Designing a minibinder against a Catenulispora Sel1-like repeat kinase

The target is a Sel1-like repeat-containing serine/threonine protein kinase from Catenulispora, possibly just one domain of it.

Target sequence: MWHLHEQEHIARWQAAAADGDIEAMLHLAHAAKHHDPAEAERWLRTATDLGSLEAAHKLGVMLCHRGDPETGEDFVHRAAIGGYQDAIATMGQFCERRGDLEGADAWFCKVSADDDSS

Starting binder: SEPETIERLMPLLKAEQKRRGVPVSPENNRLYRHLLKKYYRKGYTDEQAVQKAASWNEKNPVVL

Predicted structure:
């Protein structure tokens, strides 16, 4: 019985990402974020350009941490408009941090209220 | 009242998140209250509302 090694996962993700697989790009970005943040950013930008709301949210947060909050918040806002739940909540936190509690509540109210129990 | 109920449920939610290993951040308190309000207004019991809010945070880890 063989087990997948991290190097085998990365090689598989790289091949899939080259074919446009957004999930593979997100995995590669996560794997690179601490030791090669420039690589992580490149994968997140590629996935964002392909329409990934999760990538747009992660890219936006990364840019905020890097000291570019105007660009970063724009990416988070785009993800939130697209319905990505983490981004909707993050927009509310941005409002709260600047003291805009009415705006924060408006964003938090947009978090999904429908929770199907299965 | 709803405000009193939500404040009572807040520590229960945070305890449940800790039990699951889901991060608890004071910066998320306003979000946590909104989640609890949503489930409370749907008619869920106290325990149900806490469990559903904890599940939401587990599924959607908001980090800044």

Every structure and effect described here comes from computational prediction rather than measurement.

Q: What do the binder substitutions L35Q in helix 2 and L64Q in the C-terminal loop do?

A: They bring a large predicted loss. L35 only grazes the target's V111, while L64 rests against its T90, Q93, F94 and R97. With both leucines made polar, no reliable pose emerges, and either could be responsible. The starting binder remains the working design.

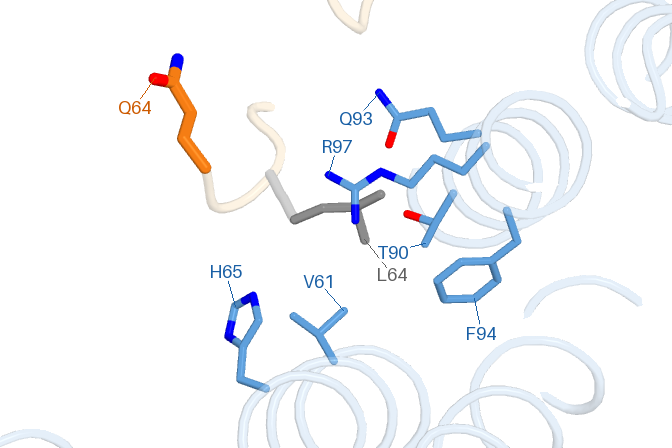
L64Q overlaid on the earlier pose near target T90, Q93, F94 and R97, with the old side chain gray, the new one orange and target residues blue. Only one of the repeated predictions is pictured each time, with dashes for its possible hydrogen bonds; the text counts only contacts that most of the models share.

Q: What about K42F in helix 2 with P61A in the C-terminal loop?

A: Affinity is expected to fall sharply. K42 lies against target A113, and P61 just brushes target D86. The variant has no dependable pose, which these modest contacts do not explain.

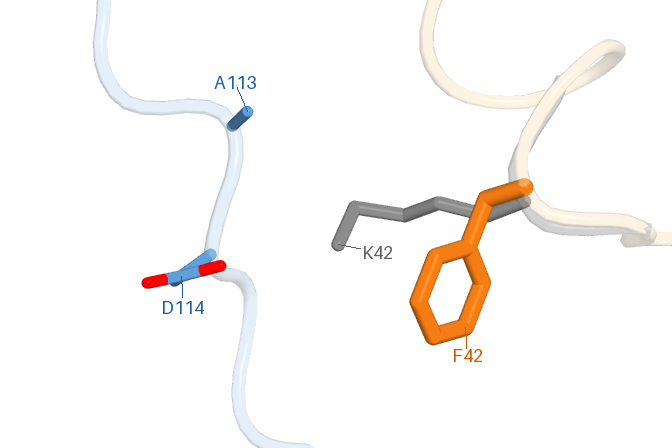
K42F overlaid on the earlier pose beside target A113 and D114.

Q: How do Y39Q and K42H, both in helix 2, fare?

A: The result is a predicted loss. Position 39 trades a faint contact with target D115 for one with D114, and H42 no longer holds against A113. Histidine may lack the reach and charge that suit this acidic loop.

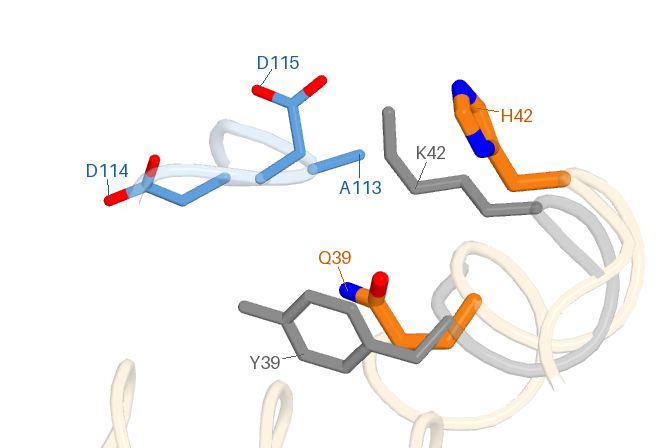
K42H and Y39Q near target A113, D114 and D115.

Q: What happens with L35M and L64K?

A: This pair is expected to reduce affinity greatly, and no convincing pose forms. Lysine puts a charge where leucine met the target's F94 and R97, plausibly a poor match, although L35 changes too.

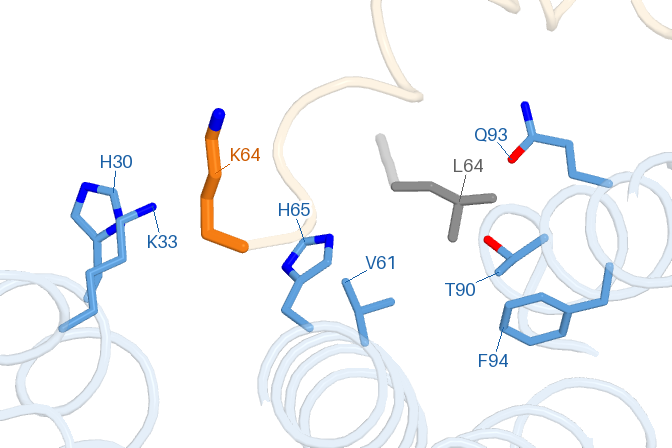
L64K overlaid on the earlier pose near target T90, Q93 and F94.

Q: And valines in helix 2, R30V and L35V?

A: A large loss is predicted, with no trustworthy pose. R30 lies along the target's E96, L101 and F108 and forms a salt bridge with D105. Valine has neither that length nor that charge, and it also favors helices less than either original residue.

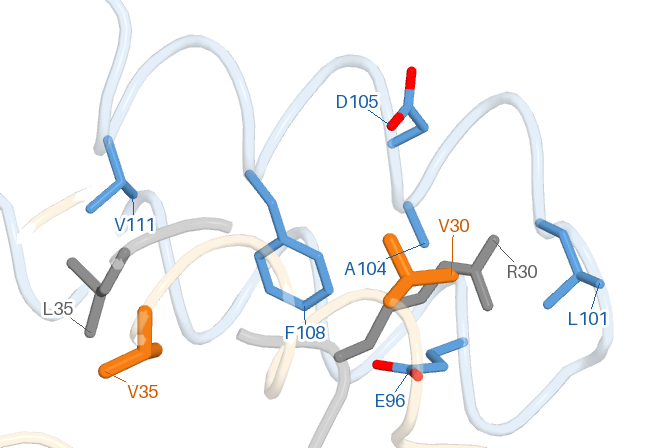
R30V and L35V with target E96, L101, D105, F108 and V111.

Q: What comes of N60H and L64F in the C-terminal loop?

A: They give a predicted gain and become part of the working design. H60 sits against target D86, as asparagine did. F64 keeps the target's F94 and R97 but leaves T90 and Q93 for V61, C64 and H65. That fairly nonpolar patch may suit the ring, though the credit cannot be divided.

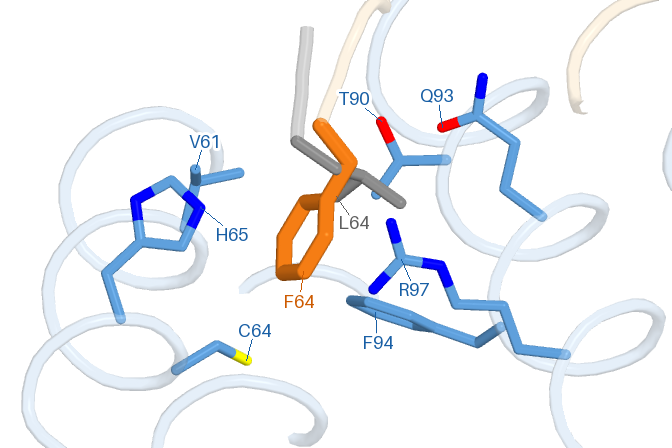
L64F among target V61, C64, H65, F94 and R97.

Q: What follows from S55D in helix 3 together with H60N?

A: The combination is expected to reduce affinity. Position 55 has no lasting target contact either way, and both residues at 60 touch target D86, so the contacts offer no explanation. Histidine may matter, or the new aspartate may be unwelcome facing an acidic target.

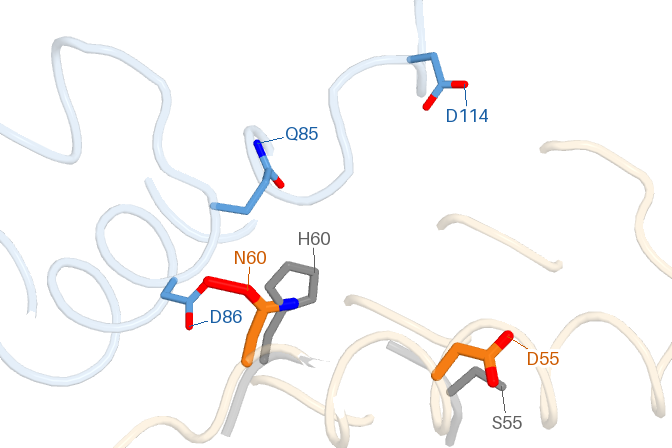
H60N and S55D with target Q85, D86 and D114.

Q: How does the binder respond to R30Y and K42R?

A: Predicted affinity drops steeply. Y30 still meets the target's E96 and F108, but swaps L101 for A104, and the salt bridge to D105 becomes a hydrogen bond. R42 keeps target A113 and adds a salt bridge to D114. The charge lost at 30 may outweigh that addition.

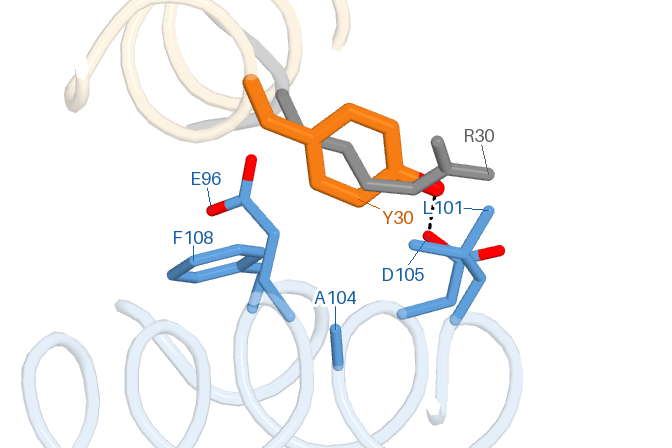
R30Y beside target E96, L101, A104, D105 and F108.

Q: What if helix 2 takes K38M and K42F?

A: The predicted loss is large, and the pose becomes uncertain. K38 donates hydrogen bonds to the backbone of target C109 and V111, which methionine's side chain cannot do. K42F also appeared in an earlier variant without a clear pose, so it may share the blame.

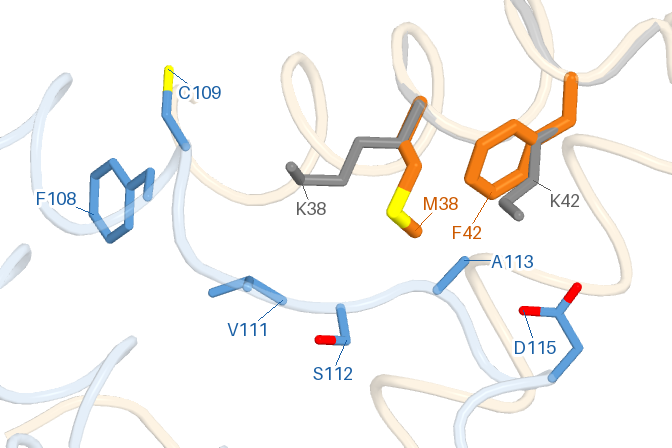
K38M and K42F overlaid on the earlier pose near target C109, V111 and A113.

Q: Where do N28Y in helix 2 and F64L lead?

A: They are expected to enhance affinity, and both join the working design. Y28 replaces a hydrogen bond to target Q93 with packing against A89 and Q93, while the binder's E27 picks up a hydrogen bond to Q93 and contact with E96. Binder L31 and V62 let go of A89. L64 stays on the target's V61, C64, H65 and F94, with a backbone hydrogen bond to R97, so this patch does not seem to require an aromatic ring.

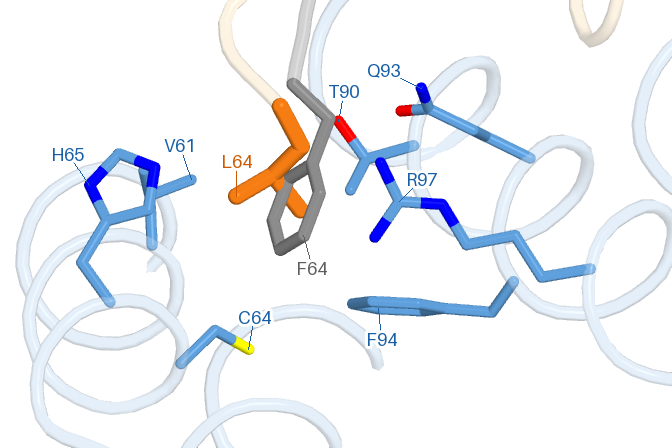
F64L among target V61, C64, H65, F94 and R97.

Q: What is the effect of the loop substitutions T45S and V63P?

A: The prediction is a loss. Neither residue at 45 holds onto the target, and P63 touches target V61 as valine did. Farther away, binder E27 loses packing against E96 and R97, and Y28 leaves A89. Proline's restricted backbone might shift the fit.

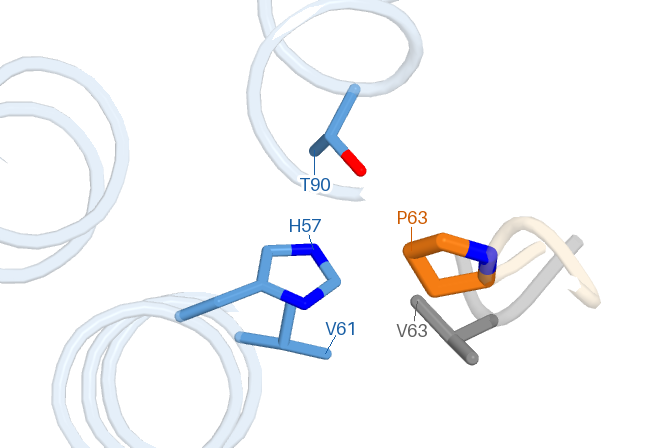
V63P near target H57, V61 and T90.

Q: How about S25K in the loop before helix 2, plus L31M within that helix?

A: Expected affinity falls a long way. K25 loses serine's slight contact with target Q93, and M31 keeps F108 but not V111. Binder E27 also gives up its hydrogen bond to Q93. Leucine's shape may fit better between those nonpolar residues.

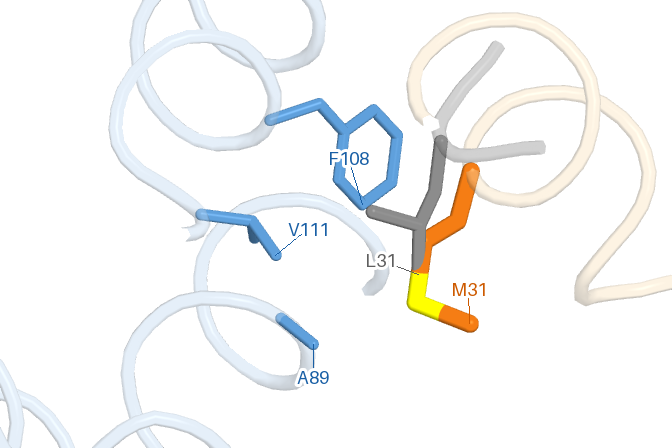
L31M near target A89, F108 and V111.

Q: What do K52R and W56Y do in helix 3?

A: They produce a large predicted loss. K52 has no stable contact in the working design, and R52 merely skims target S117. Y56 still touches target V111 but lacks tryptophan's hydrogen bond to the S112 backbone, suggesting that the indole NH is well placed.

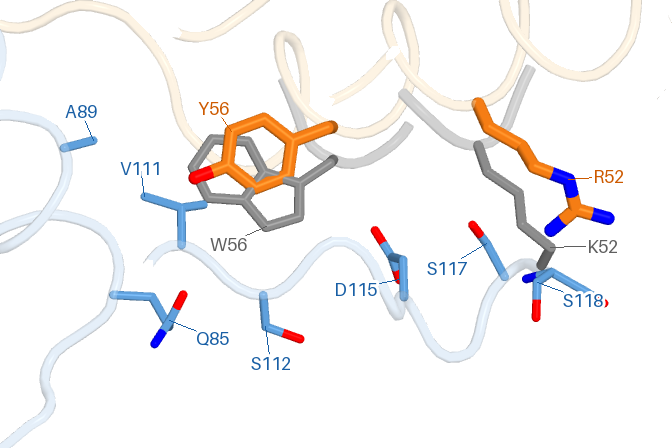
W56Y and K52R with target V111, S112, D115 and S117.

Q: What results from E27S and L31V in helix 2?

A: The pair is expected to reduce affinity substantially, leaving no credible pose. Serine cannot replace E27's salt bridge to target R97, and valine may be too short to span F108 and V111.

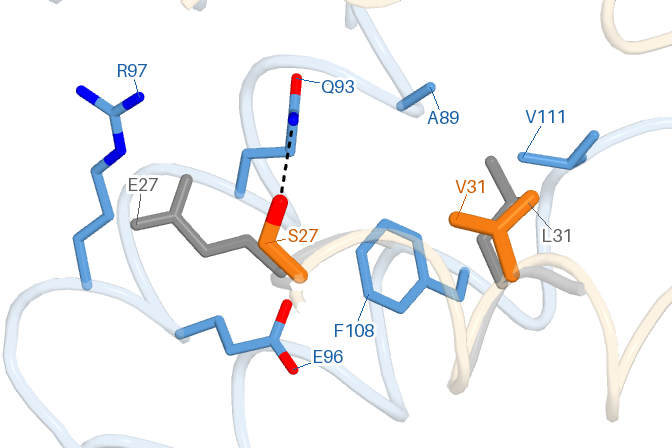
E27S and L31V with target Q93, R97, F108 and V111.

Q: And the neighboring substitutions E27D and Y28V?

A: Here the predicted loss is large. D27 keeps the salt bridge to target R97 but loses Q93 and E96, while V28 touches Q93 without reaching A89. Binder R30 also loses its salt bridge to E96. Length seems to matter here, beyond charge alone.

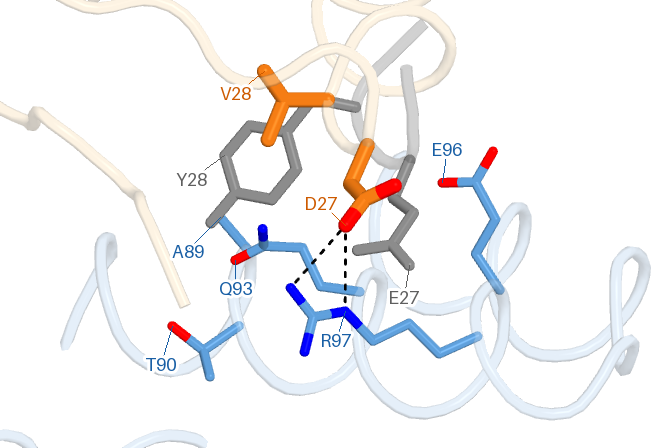
E27D and Y28V near target A89, Q93, E96 and R97.

Q: What happens when the C-terminal loop takes P61D and L64W?

A: A loss is predicted. D61 gains a backbone hydrogen bond with target D86, but W64 leaves leucine's patch for the target's K33, L44 and K58, and binder E27 loses Q93 and E96. Tryptophan may be too bulky for the earlier site.

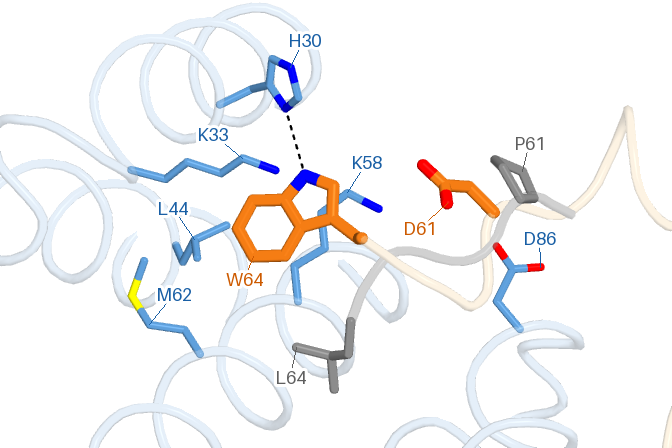
L64W and P61D, with the old binder overlaid on the new pose, near target K33, L44, K58 and D86.

Q: How do E27R and L31V fare together?

A: Modelled affinity declines heavily, with no reliable pose. Arginine puts a positive charge opposite target R97, where repulsion is plausible. L31V was also present when the pose was lost with E27S, so the charge reversal may not be the cause.

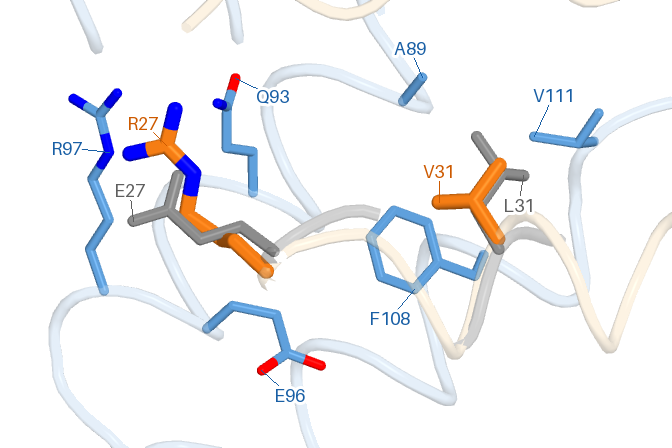
E27R and L31V overlaid on the earlier pose near target R97, F108 and V111.

The best design is the working design from round 10. It differs from the start only by N28Y and N60H, and has a confidently modelled interface and a large predicted gain in affinity.

Final binder: SEPETIERLMPLLKAEQKRRGVPVSPEYNRLYRHLLKKYYRKGYTDEQAVQKAASWNEKHPVVL

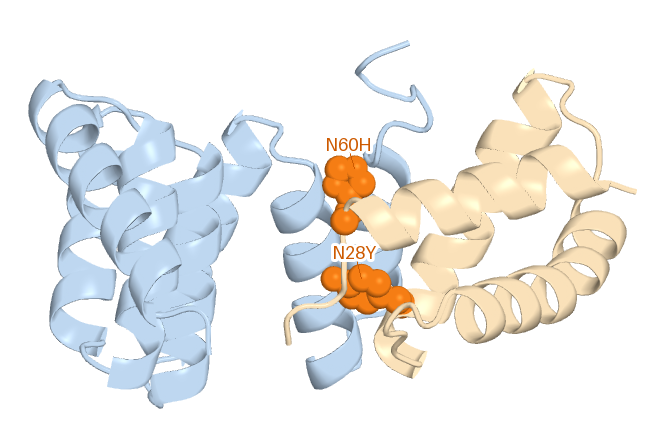
The final complex, with the target pale blue, the binder pale orange and the side chains that differ from the start as orange spheres.

Substitutions always came in pairs, so preferences at single positions are inferences. In binder helix 2, the predictions favor glutamate at 27 for the target's Q93 and R97, an aromatic residue at 28 over A89 and Q93, and arginine at 30 for E96 and D105. They favor leucine at 31 against F108 and V111, and lysines at 38 and 42 for the C109 and V111 backbone and for A113. Binder H34, never varied, hydrogen bonds to target D105.

Beyond that helix, the predictions favor tryptophan at 56 for target V111 and S112, histidine at 60 for Q85 and D86, and leucine or phenylalanine at 64 for V61, C64, H65 and F94. They argue against shortening binder residues 27, 28 or 31, removing the charge at 30, 38 or 42, and making 64 polar or very bulky. L35 also looks worth keeping despite its slight contact, since every variant that replaced it lacked a reliable pose.